# A helical minibinder against FKBP12

The binder covered a pocket of aromatic and aliphatic side chains, together with its partly charged rim, on an arthropod FKBP12, a peptidyl-prolyl cis-trans isomerase.

Target sequence: MGVQVVPIAPGDGSTYPKNGQKVTVHYTGTLDDGTKFDSSRDRNKPFKFTIGKGEVIRGWDEGVAQLSVGQRAKLICSPDYAYGSRGHPGVIPPNSTLTFDVELLKVE

Starting binder, 82 residues in three helices: RNERIRREAKSKWKEYHRQWQEAKTAEELERLIRKIDRMIEYIQSLIAEAKRTGKLDEDMLQEKLFRFFTLHARALEKLAAL

Predicted complex (target, then binder):
Amino acid sequence: MGVQVVPIAPGDGSTYPKNGQKVTVHYTGTLDDGTKFDSSRDRNKPFKFTIGKGEVIRGWDEGVAQLSVGQRAKLICSPDYAYGSRGHPGVIPPNSTLTFDVELLKVE
Amino acid sequence: RNERIRREAKSKWKEYHRQWQEAKTAEELERLIRKIDRMIEYIQSLIAEAKRTGKLDEDMLQEKLFRFFTLHARALEKLAAL
């Protein structure tokens, strides 16, 4: 499967991240049962990463690239695009599909 | 102590991320995975200490742990693709 991008709110429709750019997002990650396992919004601290470089799970490298600045969307990541068979013990079970409510705040 | 742990974890993550980018063989990736596993175990021990004592920044440690689990997942993905 991979990553499915489900729009929530539109972005500018023109400014998309390119590989190697620094992106700033807010996100909330949930398991299939609705359990929140992580949120930058709870910390009041946007998350920054360089896109396309394997700094984040594959679902984010591919999914955030499809958002324009200002866009909010769900990224539904299959296990092989997320944490795979190992998961994150105690937090994300093995072979979990993860949903991330992501808002793209900035591209630099 | 929190500041030193944060800097060391950031430094190790950057080092292992570079190794992930450069790795071309199964042996290189397996070695990297073992290094990442040791770092994960270390951070988990610090989280346990934070919960027992309240003297360490657990939120920072959990963030670092997620970053190393992410890199572990990317390393396994690359290894499977060889």
């Amino acid at each position: 499967m991979g990553v499915q991008v489900v729009p929530i709110a539109p972005g500018d429709g023109s400014t998309y991240p390119k590989n190697g750019q620094k992106v700033t997002v807010h996100y909330t990650g949930t398991l299939d049962d609705g359990t929140k396992f992580d949120s930058s919004r709870d910390r009041n601290k946007p998350f920054k990463f360089t896109i396309g470089k394997g700094e984040v799970i594959r679902g984010w490298d591919e999914g955030v690239a499809q958002l324009s600045v200002g866009q909010r969307a769900k990224l539904i990541c299959s296990p092989d695009y997320a944490y795979g068979s190992r998961g994150h013990p105690g937090v994300i079970p093995p072979n979990s599909t993860l949903t991330f409510d992501v808002e793209l705040l900035k591209v630099e | 102590r929190n500041e030193r742990i944060r800097r060391e974890a950031k430094s190790k993550w950057k080092e292992y991320h570079r190794q992930w980018q450069e790795a071309k063989t199964a042996e290189e990736l397996e070695r990297l995975i073992r290094k990442i596993d040791r770092m994960i175990e270390y951070i988990q021990s610090l989280i346990a200490e934070a919960k027992r004592t309240g003297k360490l920044d657990e939120d920072m440690l959990q963030e670092k742990l997620f970053r190393f689990f992410t890199l572990h997942a990317r390393a396994l993905e690359k290894l499977a693709a060889l």

Binder helix 3 lay across the pocket, helix 1 ran beside the target's Lys53–Glu55 loop, and helix 2 reached the target's Arg86. All structures and binding outcomes here were predicted in silico, and none was measured. Each variant was made from the baseline, the best design up to that point, and its mutations were carried forward only if it became the new baseline.

## The target's His88 loop

F66V with F69L was predicted to be neutral. Binder Phe66 had rested against target Phe37, Tyr83, His88, Val91 and Ile92, whereas the small valine only grazed Tyr83 and His88. Binder Leu69 kept its predecessor's partners, target Tyr83, Arg86, His88 and Pro89. The starting design remained the baseline.

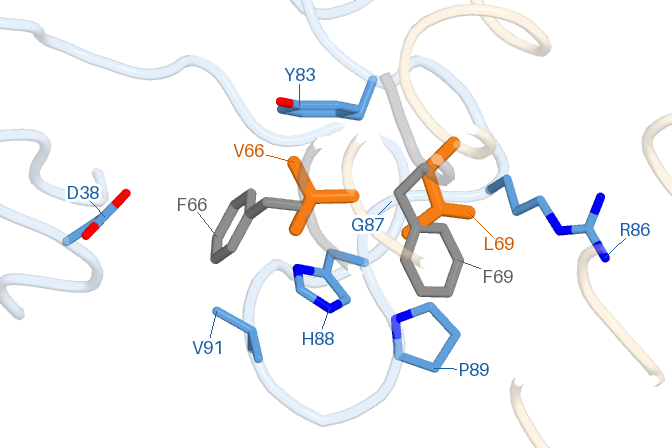
F66V and F69L near target Tyr83, His88 and Val91, with old side chains gray, new ones orange and target residues blue. Dashes in these pictures mark polar contacts in a single prediction; the text follows the consensus of the predictions, so the two can differ.

With F69L alone, predicted affinity rose, and this variant became the baseline. Leu69 now lay against target His88 and Val91, while binder Phe66 left Tyr83 and sat among target Tyr27, Phe47 and Trp60. Binder Ile40, Asp59 and Glu63 gained contacts with target His88, Arg43 and Phe47, respectively. The smaller residue may have let the helix settle differently, a benefit that Val66 had apparently cancelled.

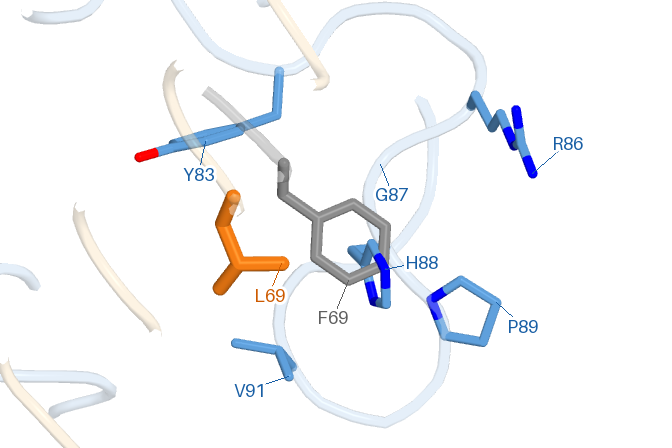
F69L beside target Tyr83, His88, Pro89 and Val91.

## The rim from target Lys53 to Asp61

Q44E with R74E was predicted to bind far worse. Binder Arg74 had hydrogen-bonded to the backbone of target Val56, leaned on Arg58 and formed a salt bridge with Asp61, while binder Gln44 had been marginal to the interface. The variant could not be placed reliably, so its contacts were unknown. A carboxylate facing Asp61 was a plausible cause, though the two mutations were not separated.

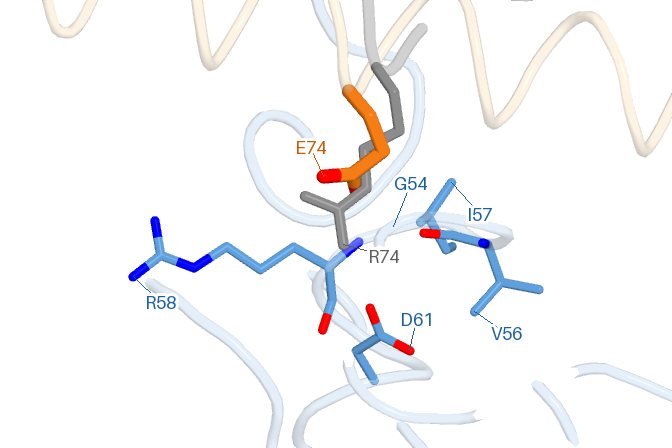
R74E near target Val56, Arg58 and Asp61.

Predicted affinity fell sharply with I40T, A73M and R74L. Thr40 still met target His88, and Met73 exchanged alanine's contact with target Tyr83 for Ile57 and Ala82. Leu74 touched target Gly54, Val56 and Ile57 but could supply neither the hydrogen bond nor the salt bridge. This suggested that nonpolar contact was a poor substitute for arginine's polar interactions, although the other mutations may have contributed.

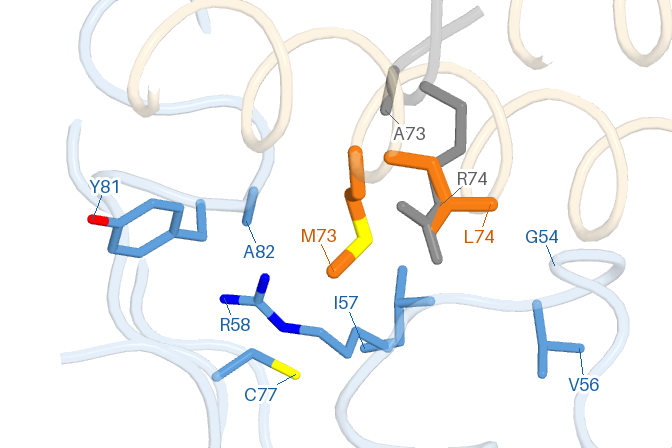
R74L and A73M among target Val56, Ile57, Arg58 and Ala82.

H17K on its own was predicted to be strongly deleterious. Binder His17 had hydrogen-bonded to the backbone of target Lys53 and rested on Glu55. Lysine lost that hydrogen bond and gained a salt bridge with Glu55. An exposed ion pair on a flexible side chain often contributes little, and this loop may have been better served by a ring.

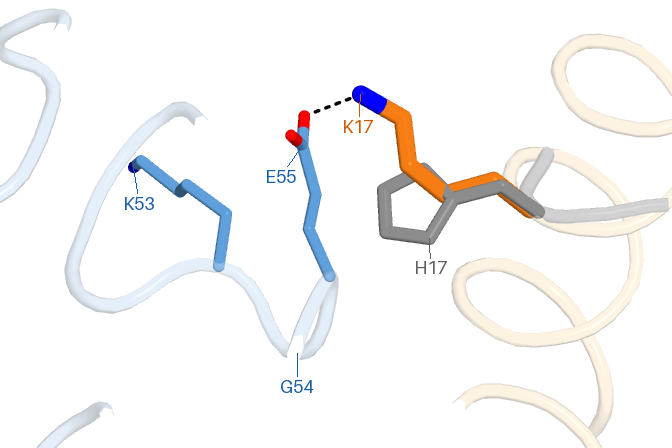
H17K beside target Lys53, Gly54 and Glu55.

## Along binder helix 3

The E63W and E77Y variant underperformed badly in silico. Trp63 retained target Phe47 but lost Arg43, as did binder Asp59. Tyr77 hydrogen-bonded to the backbone of target Pro79 and Asp80, where glutamate had only skimmed Arg58 and Asp80. Removing acidic side chains near the target's arginines may have cost more than the new bonds returned.

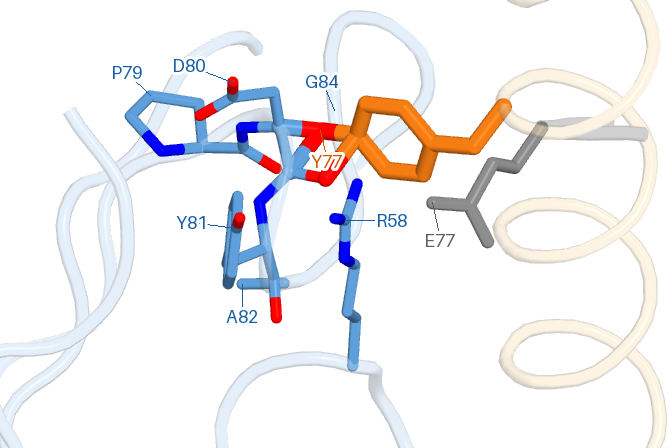
E77Y near target Arg58, Pro79 and Asp80.

T70L left predicted affinity essentially unchanged. Binder Thr70 had contacted target Val56 and Ile57 and hydrogen-bonded to Tyr83. Leucine kept the nonpolar contacts, gave up the bond and reached target Phe47, apparently an even trade. The baseline kept threonine.

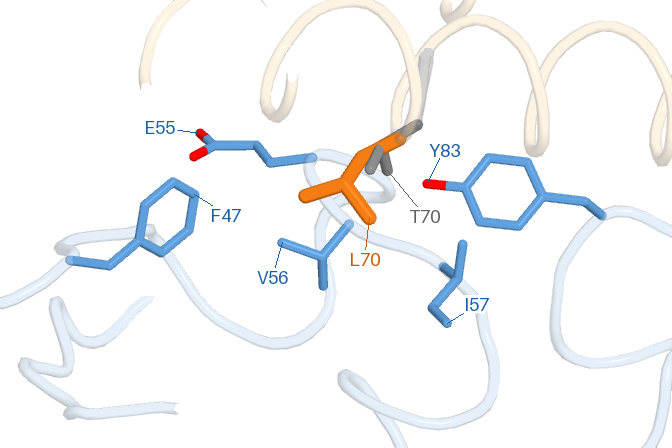
T70L among target Phe47, Val56, Ile57 and Tyr83.

## The aromatic pocket and its flanking loops

H17Y, Q21M and F66L together lowered predicted affinity. Tyr17 preserved histidine's contacts, and Met21 lost only a glancing approach to target Lys53. In the pocket, Leu66 reached target Tyr27 but no longer Phe47 or Trp60, making poorer filling of this aromatic cavity the likeliest explanation.

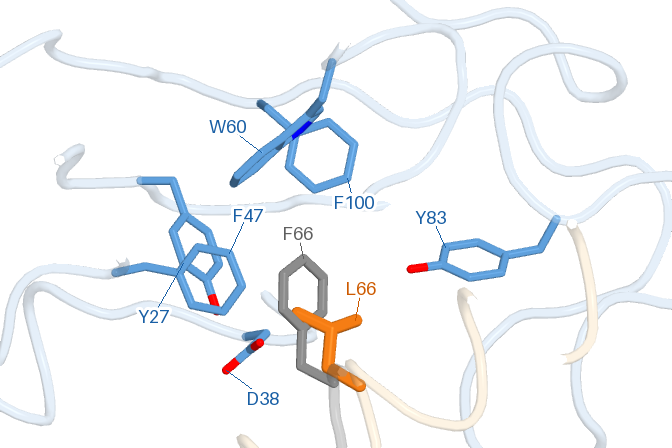
F66L with target Tyr27, Phe47, Trp60 and Phe100.

H17F, Q62K and H72N together outperformed the baseline in silico and were carried forward. Phe17 gave up the backbone hydrogen bond but spread along target Lys53, Gly54 and Glu55. Lys62, like glutamine before it, hardly reached target Arg43, and Asn72 drew back from target Arg86. A flat ring may have suited the Lys53 loop even without a hydrogen bond, but no single mutation could be credited.

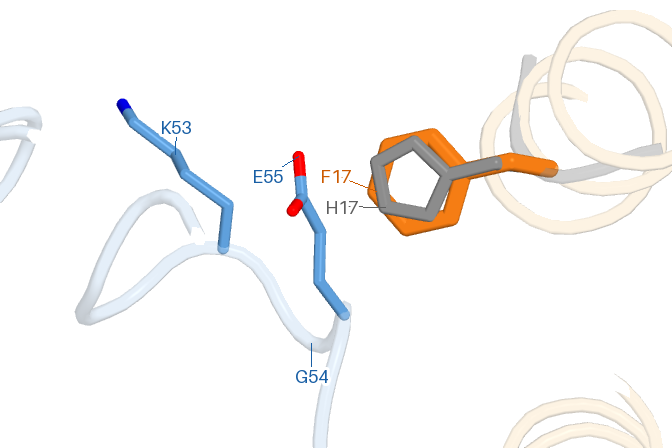
H17F beside target Lys53, Gly54 and Glu55.

Predicted affinity was lower with I33L, F66Y and L76M. Binder Phe66 had been enclosed by target Tyr27, Phe47, Trp60 and Phe100. Tyr66 instead lay against Phe37, Asp38, Val91 and Ile92 and hydrogen-bonded to the Phe37 backbone, perhaps because its hydroxyl fitted poorly in the nonpolar cavity. Binder Arg67 lost its hydrogen bond to the backbone of target Lys48, and both other mutations loosened contact with target Arg86.

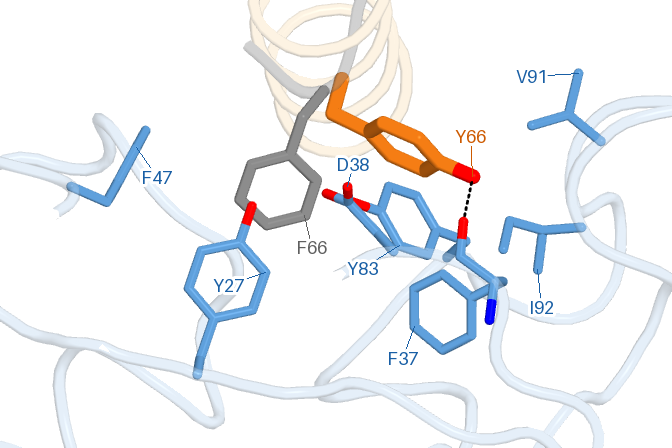
F66Y among target Tyr27, Phe37, Asp38 and Ile92.

K62R with L69F was predicted to bind about as well as the baseline and was not kept. Arg62 remained at the fringe of target Arg43. Phe69 held leucine's contacts with target His88 and Val91 and added a backbone hydrogen bond to His88, while binder Ile40 lost touch with that histidine. Leucine's earlier advantage may therefore have depended on the surrounding sequence.

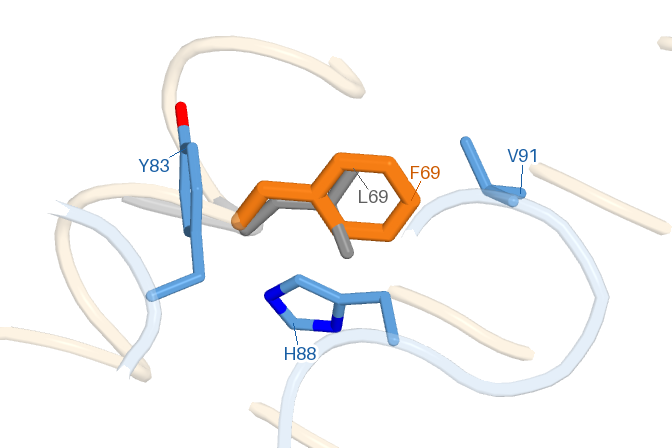
L69F near target Tyr83, His88 and Val91.

The combination of D59E, E63R and F66M was predicted to be deleterious. Glu59 stayed on target Arg43, but Arg63 lost target Phe47 and brought positive charge close to Arg43 and Lys45. Met66 left the aromatic cluster for target Phe37, and binder Arg67 lost its hold on target Phe47 and Lys48. Both charge repulsion and the vacated pocket could have mattered.

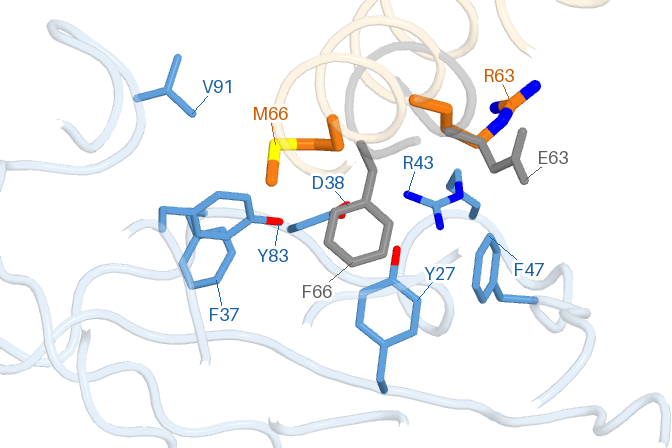
F66M and E63R with target Tyr27, Phe37, Arg43 and Phe47.

With F17L and F66Y, predicted affinity fell steeply. Leu17 kept target Gly54 and Glu55 but lost Lys53, whose backbone bonded to binder Gln21. Tyr66 merely brushed target Asp38, Tyr83 and His88, and binder Asp59 and Glu63 lost their contacts too. Tyrosine again failed to take phenylalanine's place, although the missing ring at position 17 may have added to the loss.

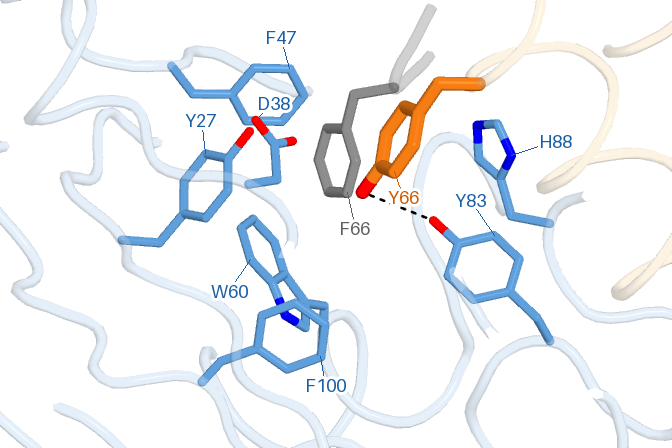
F66Y near target Asp38, Phe47, Trp60 and Tyr83.

## The pocket edge and the target's Arg43–Lys45 patch

D59G with I70 installed by T70I raised predicted affinity and gave a new baseline. Ile70 kept target Val56 and Ile57 and replaced the hydrogen bond to Tyr83 with nonpolar contact. Gly59 largely released target Arg43, while binder Glu63 gained a salt bridge with target Lys45. Either the fit of isoleucine or the new ion pair could have accounted for the gain.

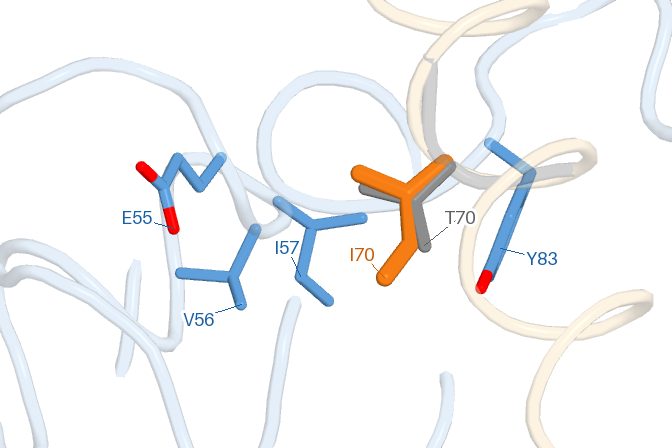
T70I beside target Val56, Ile57 and Tyr83.

The variant carrying R6K, I40M and E63D was predicted to bind much worse. Asp63, one methylene shorter than glutamate, still touched target Arg43 but lost Phe47 and the Lys45 salt bridge. Lys6 put a positive charge near that same lysine, where binder Arg6 had made no lasting contact, and Met40 stayed on target His88. The pattern suggested that reach mattered at position 63 as well as charge, though E63D was not tested alone.

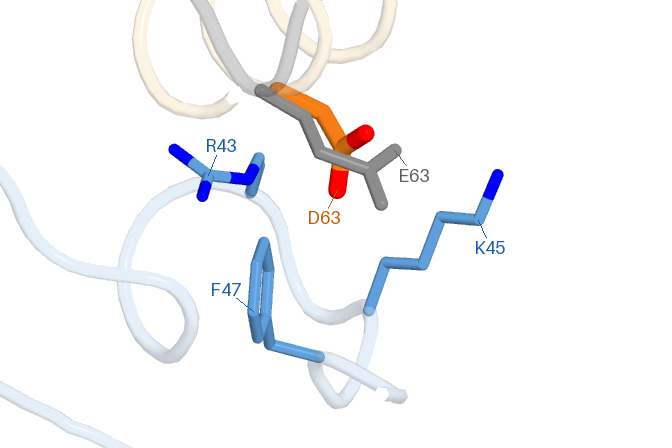
E63D near target Arg43, Lys45 and Phe47.

F68H, I70N and L76S were jointly predicted to be beneficial and were carried forward. Asn70 kept target Val56, lost Ile57 and restored a hydrogen bond to Tyr83. Position 68 had no stable target contact before or after, and Ser76 mostly withdrew from target Arg86. Binder Arg74 picked up target Gly54, but binder Phe17, Glu63 and Leu69 each shed some contact. These contacts did not clearly explain the gain.

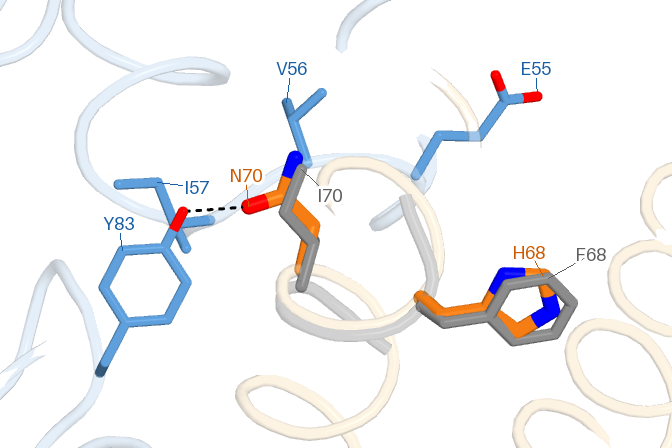
I70N and F68H, with target Val56, Ile57 and Tyr83.

## The whole interface

That variant was the best overall, with a confidently modelled interface and far higher predicted affinity than the start. It carried H17F, D59G, Q62K, F68H, F69L, T70N, H72N and L76S.

Final binder: RNERIRREAKSKWKEYFRQWQEAKTAEELERLIRKIDRMIEYIQSLIAEAKRTGKLDEGMLKEKLFRHLNLNARASEKLAAL

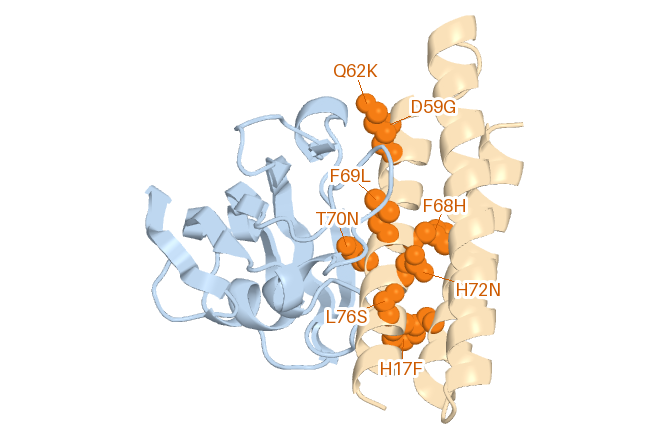
The final complex, with the target pale blue, the binder pale orange and side chains that differ from the start as orange spheres.

The predictions favored phenylalanine at binder position 66, seated among target Tyr27, Phe47, Trp60 and Phe100. On either side they favored long, charged residues: Arg74, bonded to the target's Val56 backbone and Asp61, and Glu63, spanning target Lys45 and Phe47. These preferences were inferred from variants with several mutations. Salt bridges from binder Asp37 to target Arg86 and from binder Glu77 to target Arg58 completed the modelled rim.

At binder position 17 the predictions favored a ring against the Lys53–Glu55 loop. Leucine suited position 69 beside target His88, though phenylalanine was comparable in a later variant. Position 70 accepted either a hydrogen-bonding partner for target Tyr83 or an aliphatic side chain. The predictions argued against lysine at 17 and, less directly, against aliphatic residues or tyrosine at 66, replacing Arg74, and shortening, enlarging or reversing the charge of Glu63.